# Mutating a nanobody against a cupin domain-containing protein from Flavobacteriaceae

Target, the cupin domain-containing protein: MYAIAIDNTIAQQPFDGLQIEHLVKTPSLEILSISLARDTVFPKHISPKDVHLVVLEGSIDFYIENQIVTLTVQQHFGFSKGVEHWVKANTDAKFLIIR

Starting nanobody, numbered sequentially along the chain: QVQLQESGGGSVQAGGSLKLSCAASGRSISNDLIGWFRQAPGQDREFVATIYKDGITFYADSVKGRFTISRDNAKNTGYLQMNSLKPEDTAVYYCAARDEDTNSIAELEFYWGQGTQVTVSS

In silico complex, binder last:
Amino acid sequence: MYAIAIDNTIAQQPFDGLQIEHLVKTPSLEILSISLARDTVFPKHISPKDVHLVVLEGSIDFYIENQIVTLTVQQHFGFSKGVEHWVKANTDAKFLIIR
Amino acid sequence: QVQLQESGGGSVQAGGSLKLSCAASGRSISNDLIGWFRQAPGQDREFVATIYKDGITFYADSVKGRFTISRDNAKNTGYLQMNSLKPEDTAVYYCAARDEDTNSIAELEFYWGQGTQVTVSS
């Protein structure tokens, strides 16, 4: 049975603290939808896979390896598995984690 | 436009303390993220400490517990108290400021000071 369904998860995620949803979760691909309310901190953590991050809305400060990478809408940033990082939202923000 | 001027750098023996100041002019920085960064010769500029307008602070692991970032909005000035200084802390220290509330890439760039030298001798 083939069904093509539009997924509205990103549009429907609220700006309420840190919200994390999987859009895709297979053995070979994860896509996470992240929503951060303004000023919310995504605490220090690591990824088990190399990551590509794409900002969909708003702006974030991405802290990694003693650097601050400030990102806004339509910017892409890649980083390696196992590297500690955390995020502070400058505005209400949404971004994808692709890994 | 904002202009940032660092002061308080200098030479100190290991274990000593210095307090850096970052005086802003041209506009209020009370709604800015204020940051301190440092660069040693031949190294990339690295984050040292940040303070957000909501008072949340972050520190590089190498300085955590030894350095304290603060701000005095009435004086339009940021500060970095540096205690228990080590030779590895030797660098040019830069103050930086940026408005927190914008989505524009051009408005997300830090404004930078000129830097102040800190030298820690063993």

All structures and effects described here are computed rather than measured, and real binding may differ.

## Round 1: Y to F at position 52

The main point about Y to F at position 52 is that it greatly weakens the predicted interaction. Binder Y52, in CDR2, hydrogen-bonds to target D61 and Y63 and rests against both and K88. The variant cannot be placed reliably, suggesting that the hydroxyl anchors the loop.

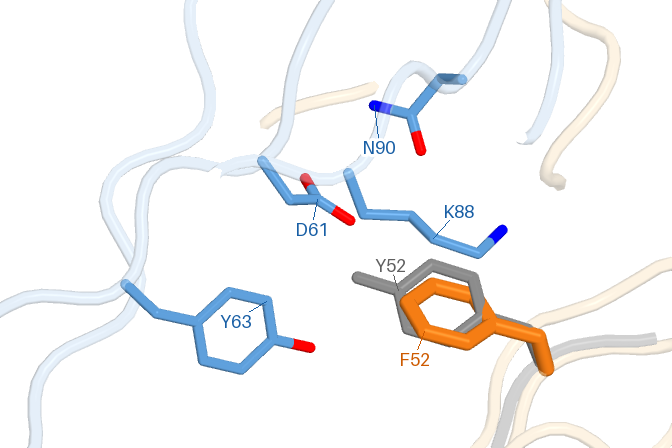
Y to F at position 52, laid onto the earlier pose near target D61, Y63, K88 and N90, with the old side chain gray, the new one orange and target residues blue. In every panel, a dashed line is a polar contact in that particular model; the text follows the consensus of the predictions, so the two can differ.

## Round 2: E to Q at position 100

Against the running best, E to Q at position 100 is predicted to make a better binder. Binder E100, in CDR3, sits near the similarly charged target D39. The neutral Q100 only grazes target D39 and N90, so the gain probably comes from relieved repulsion. The mutation is kept.

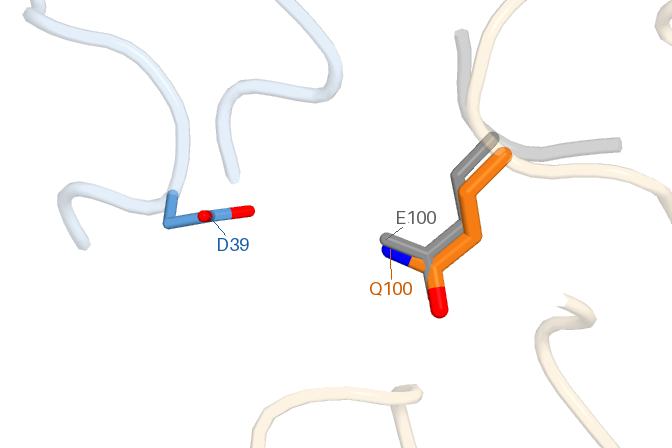
E to Q at position 100, with target D39.

## Round 3: F to L at position 58

Predicted binding under F to L at position 58 is severely impaired. Binder F58, in CDR2, lies against target strand residues V41, Y63, W86 and K88. No dependable complex emerges with leucine, which is hydrophobic but probably lacks the breadth to cover this patch.

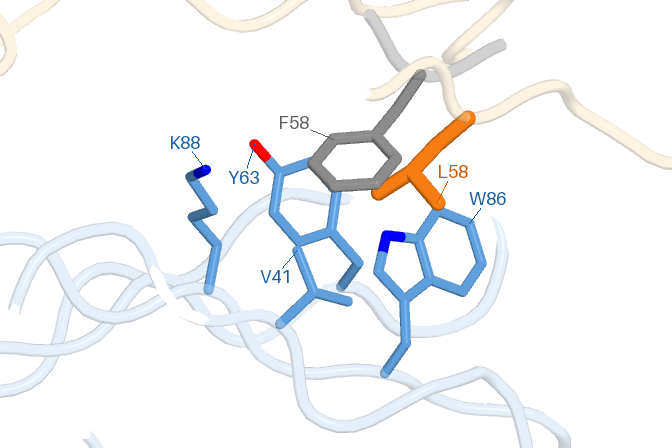
F to L at position 58, with target V41, Y63, W86 and K88.

## Round 4: F to Y at position 58, N to D at 103, I to P at 105, L to M at 108

For this combination, the predicted outcome is a large loss of affinity. It alters the binder's F58 ring and the CDR3 residues that meet target T72: N103 through a backbone hydrogen bond, I105 and L108 through packing. The variant's position is uncertain, and no single mutation can be blamed.

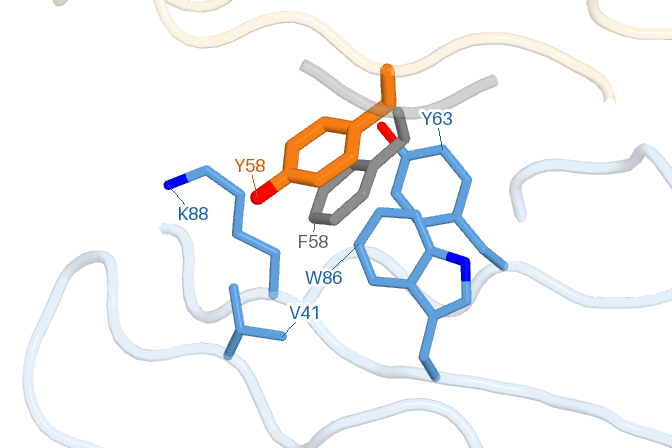
F to Y at position 58, with target V41, Y63, W86 and K88.

## Round 5: T to L at position 50

With T to L at position 50, predicted binding falls far below the running best. Binder T50, in CDR2, touches and hydrogen-bonds to target Y63. Leucine is bulkier and cannot make that bond, which may be why no reliable binding arrangement appears.

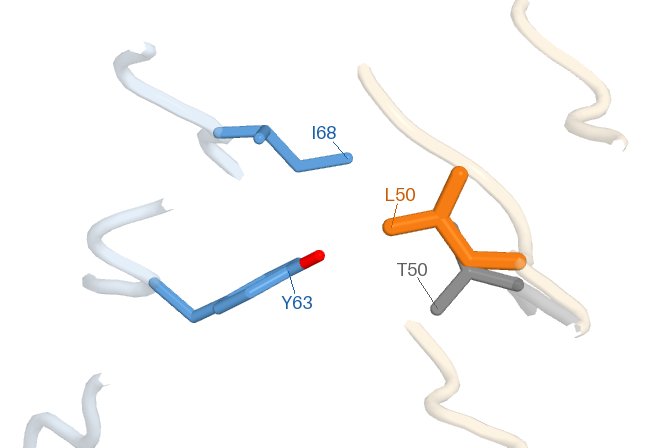
T to L at position 50, with target Y63 and I68.

## Round 6: R to K at position 98

The key finding for R to K at position 98 is a much weaker predicted interaction. Binder R98, in CDR3, forms a salt bridge with target D61 and hydrogen bonds with T70 and N90. Lysine keeps the charge, yet the complex becomes uncertain. Arginine's broad guanidinium group is probably needed to reach these partners together.

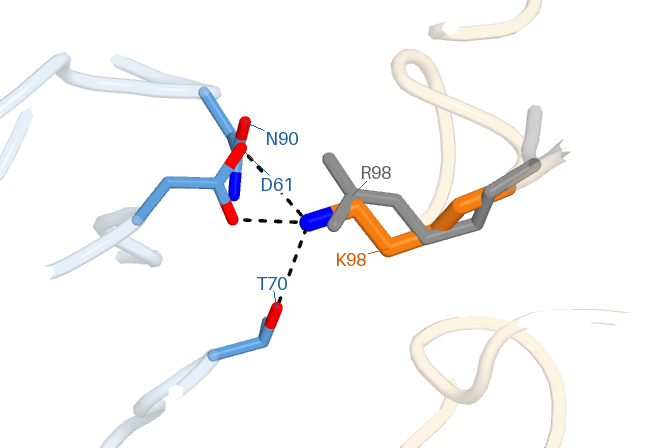
R to K at position 98, with target D61, T70 and N90.

## Round 7: I to T at position 56

Relative to the running best, I to T at position 56 is expected to give a stronger binder. Binder I56, in CDR2, simply leans on target K88. Threonine keeps that contact and adds a hydrogen bond, plausibly suiting a lysine with its greasy stem and charged tip. The mutation is carried forward.

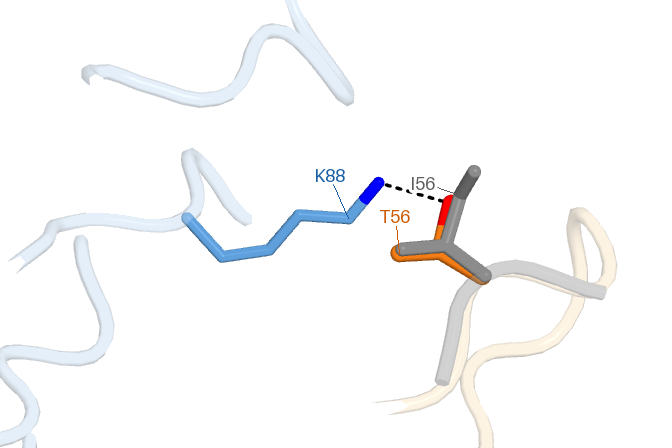
I to T at position 56, with target K88.

## Round 8: Y to V at position 52, D to L at 54, F to W at 58, D to N at 101

Modelled binding under these mutations is badly impaired, and the binder has no trustworthy placement. They remove the hydrogen bonds of binder Y52, enlarge the ring at 58, and eliminate the salt bridges from binder D54 to target K88 and binder D101 to target R38. Given round 1, losing Y52 could be enough.

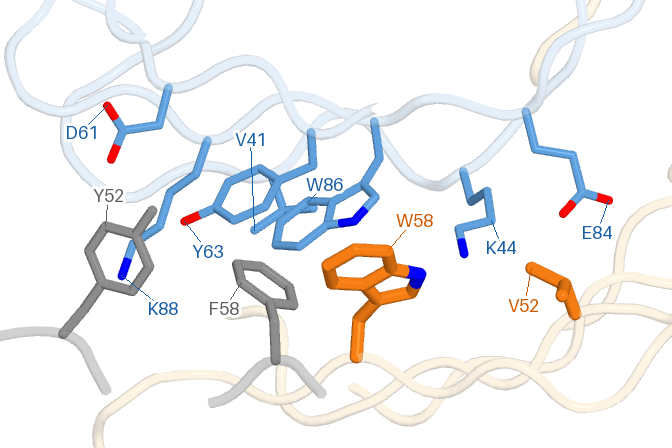
F to W at position 58 and Y to V at 52, with target V41, D61, Y63, W86 and K88 among the residues drawn.

## Round 9: K to R at position 53

For K to R at position 53, the prediction is a gain of affinity. Binder K53, in CDR2, sits near the like charge of target R38. Arginine does too, but also stacks against it, forms a salt bridge with target D39 and hydrogen-bonds to the backbone of target N90. Binder Q100 gains a hydrogen bond to that asparagine as well.

These additions apparently outweigh losses in the framework, where binder R45 and F47 give up backbone hydrogen bonds to target Q67 and N66, and F47 leaves target W86. R53 joins the running best.

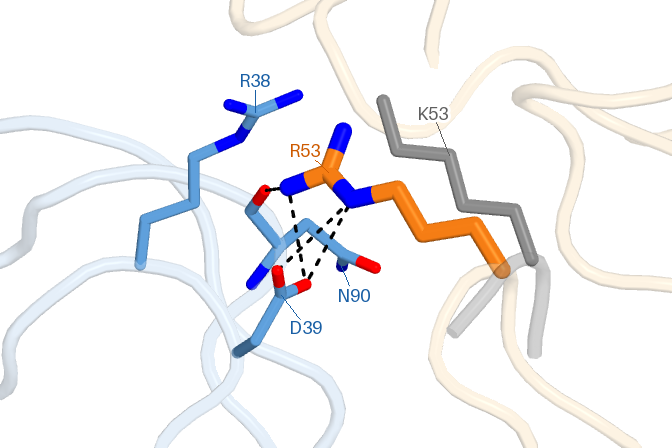
K to R at position 53, with target R38, D39 and N90.

## Round 10: Y to Q at position 52, T to R at 56, N to V at 103, S to P at 104

This set takes predicted binding far below the running best, with no clear binding mode. The binder loses the Y52 ring, trades its T56 hydrogen-bond partner for target K88 for a positive charge, and changes CDR3 beside target T72. Any of these could contribute.

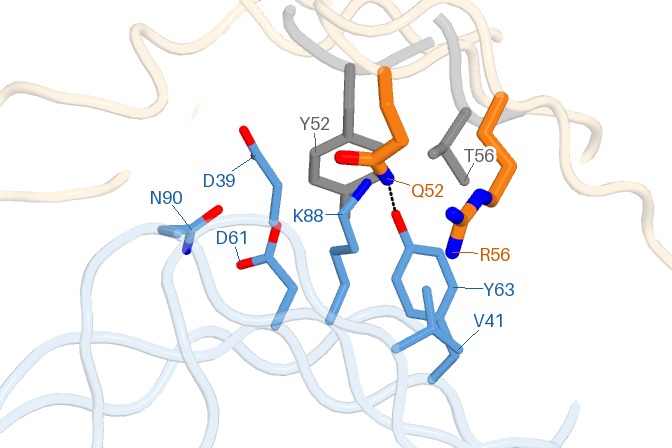
Y to Q at position 52 and T to R at 56, with target D39, V41, D61, Y63, K88 and N90.

## Round 11: T to W at position 56, F to L at 58, R to N at 98, T to Y at 102

What stands out about this combination is a far weaker predicted interaction. No credible complex forms. Leucine at binder position 58 is already damaging alone, and N98 cannot replace the salt bridge to target D61. Little can therefore be learned about the bulky binder residues W56 and Y102.

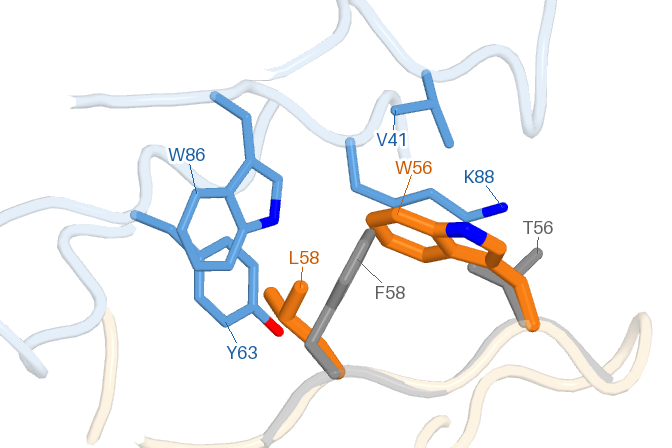
F to L at position 58 and T to W at 56, laid onto the earlier pose near target V41, Y63, W86 and K88.

## Round 12: Y to F at position 52

Against the current running best, Y to F at position 52 is again predicted to make a much poorer binder. This time the contacts can be read: binder F52 still touches target D61, Y63 and K88, but the hydrogen bonds are gone. Binder F58 also slips from target V41 and K88, while the binder's own D61 meets target N66. The hydroxyl appears to help seat CDR2 as a whole.

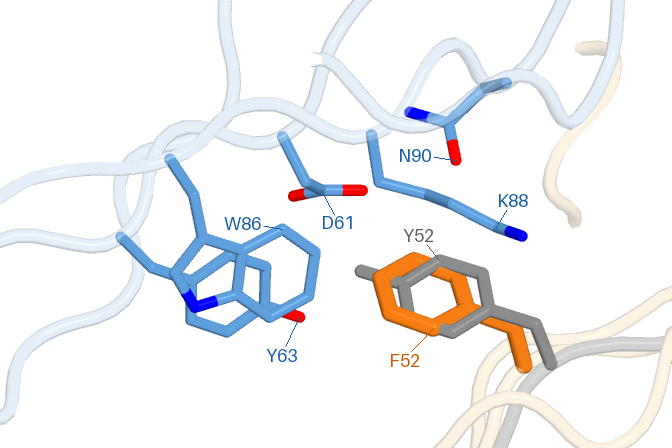
Y to F at position 52, with target D61, Y63, W86, K88 and N90.

## Round 13: T to G at position 50

Computed binding under T to G at position 50 is heavily impaired. The hydrogen bond to target Y63 disappears, and binder F37, F47 and D54 lose contact with target I68, N66 and D39, respectively. New contacts from binder D61 to target N66 and binder R98 to target N90 do not compensate. Since both larger and smaller replacements fare badly, threonine's hydroxyl and fit probably matter.

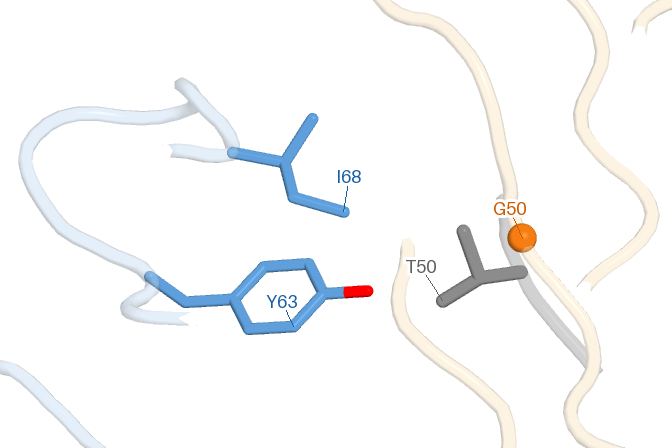
T to G at position 50, with target Y63 and I68.

## Round 14: Q to E at position 100

For Q to E at position 100, the expected outcome is a loss of affinity. This reversal of round 2 restores the like charge near target D39 and removes the hydrogen bond to target N90. Binder R53 also loses its hold on target R38 and N90, and binder D54 its contact with target D39. The framework contacts lost in round 9 return, but evidently count for less.

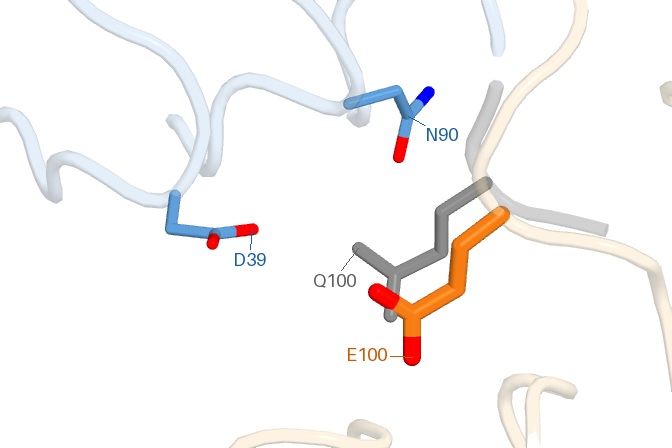
Q to E at position 100, with target D39 and N90.

## Round 15: L to Y at position 33, D to N at 54, S to T at 104, L to M at 108

With these mutations, predicted binding is well down on the running best. Binder Y33 reaches target I68, M108 adds contact with target S59, and T104 still only brushes target T72. However, binder F47 leaves target I68 and binder T56 no longer lies against target K88. Binder N54 also offers that lysine a hydrogen bond in place of a salt bridge, a plausible but unisolated cause.

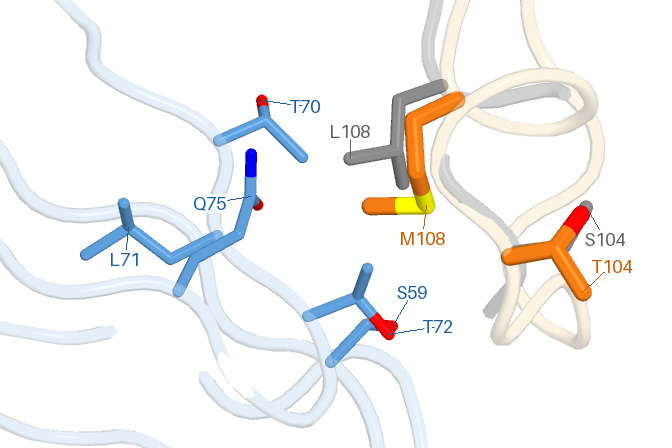
L to M at position 108 and S to T at 104, with target S59, T70, L71, T72 and Q75.

## Round 16: L to F at position 33, T to G at 102, I to A at 105, E to Q at 109

The main point about this set is that it strengthens the predicted interaction. In CDR1, binder L33 only skims target D61, whereas F33 settles against the hydrophobic target I68, which binder F47 also retains. In CDR3, binder G102 and A105 give up a faint contact with target S59 and packing against Q75, while position 109 has no steady contact before or after. Binder R98 regains its hydrogen bond to target N90. The new ring may help, but credit cannot be divided, and all four mutations are kept.

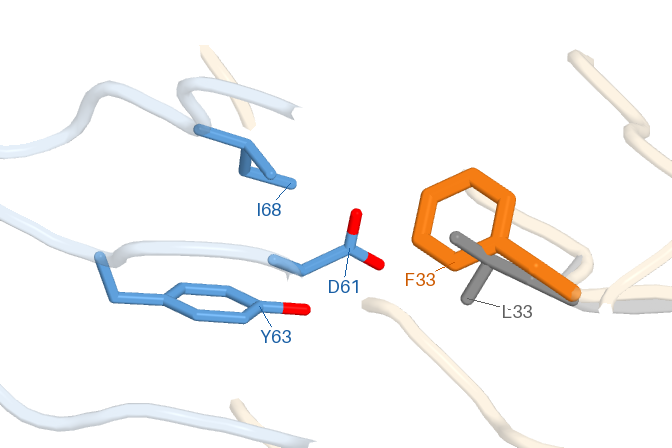
L to F at position 33, with target D61, Y63 and I68.

## Round 17: Y to N at position 52, T to A at 56, F to I at 58, E to W at 107

Compared with the running best, this combination is predicted to yield a far poorer binder, with an unresolved placement. It strips the rings from binder positions 52 and 58 and the hydroxyl from 56, all of which contact target K88. These seem likelier causes than the change to binder E107, which has no lasting target contact.

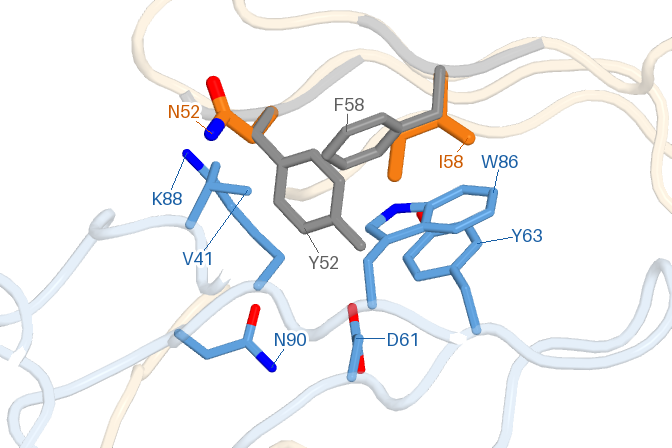
F to I at position 58 and Y to N at 52, laid onto the earlier pose near target V41, D61, Y63, W86, K88 and N90.

## Round 18: D to T at position 54, T to E at 56, F to Y at 58, E to S at 107

Predicted binding under these mutations is sharply impaired. The salt bridge to target K88 moves from binder position 54 to E56, and binder Y58 hydrogen-bonds to the same lysine. But that ring leaves target V41 and Y63, and binder R53 and Q100 lose their hydrogen bonds to target N90. Binder S107 stays clear of the target. The new polar contacts apparently cannot offset these losses.

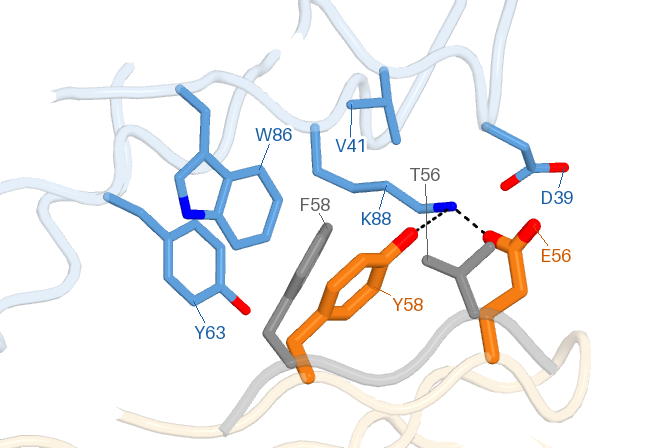
F to Y at position 58 and T to E at 56, with target D39, V41, Y63, W86 and K88.

## Round 19: F to I at position 58

For F to I at position 58, the prediction is a large loss of affinity. Binder I58 still touches target Y63 and W86 but no longer reaches V41 or K88. Together with the leucine result, this suggests that a branched aliphatic side chain cannot span the patch as a flat ring does.

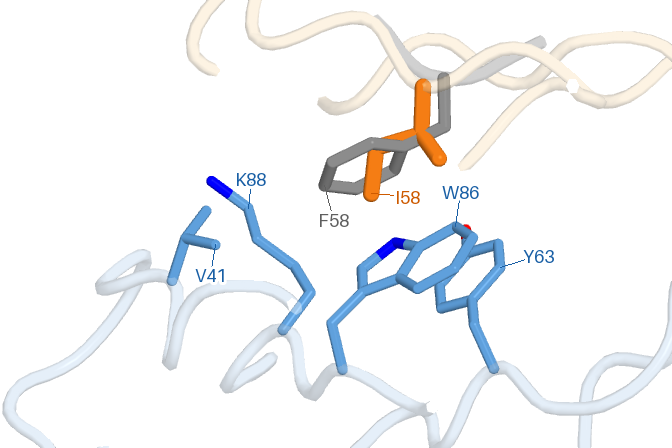
F to I at position 58, with target V41, Y63, W86 and K88.

## The final design and what the target favors

The best design overall comes from round 16. It carries F33, R53, T56, Q100, G102, A105 and Q109, has a confidently modelled interface, and is predicted to bind far better than the start.

Final sequence: QVQLQESGGGSVQAGGSLKLSCAASGRSISNDFIGWFRQAPGQDREFVATIYRDGTTFYADSVKGRFTISRDNAKNTGYLQMNSLKPEDTAVYYCAARDQDGNSAAELQFYWGQGTQVTVSS

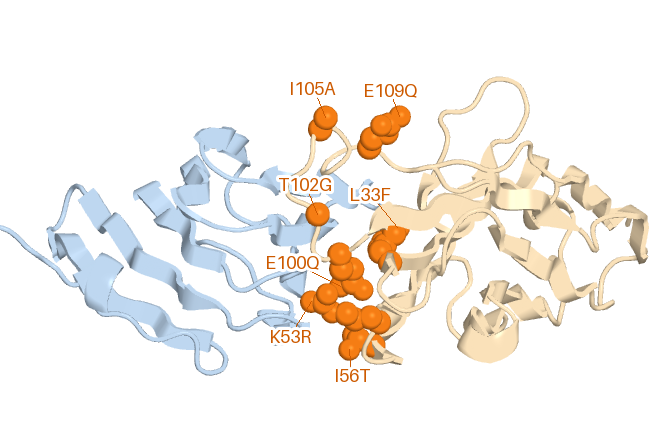
The final complex, with the target pale blue, the binder pale orange and side chains that differ from the start as orange spheres.

The predictions favor a precise fit around target D61, Y63 and K88. On the binder, this means tyrosine at 52 and threonine at 50 for their hydrogen bonds, phenylalanine at 58 to span the patch from target V41 to W86, and arginine at 98 to link target D61, T70 and N90. Target K88 is better served by threonine than isoleucine at binder position 56.

Near target D39 and N90, the predictions favor arginine at binder position 53 and a neutral amide at 100. The best design also retains salt bridges from binder D54 to target K88 and binder D101 to target R38, gathers binder F33, F37 and F47 around target I68, and rests binder L108 on target T70 and T72, although none of these residues is tested alone.

The predictions argue against a negative charge at binder position 100, removing the hydroxyl at 50 or 52, and aliphatic replacements at 58. At the core positions, even conservative swaps such as Y to F or R to K are expected to cost much of the binding.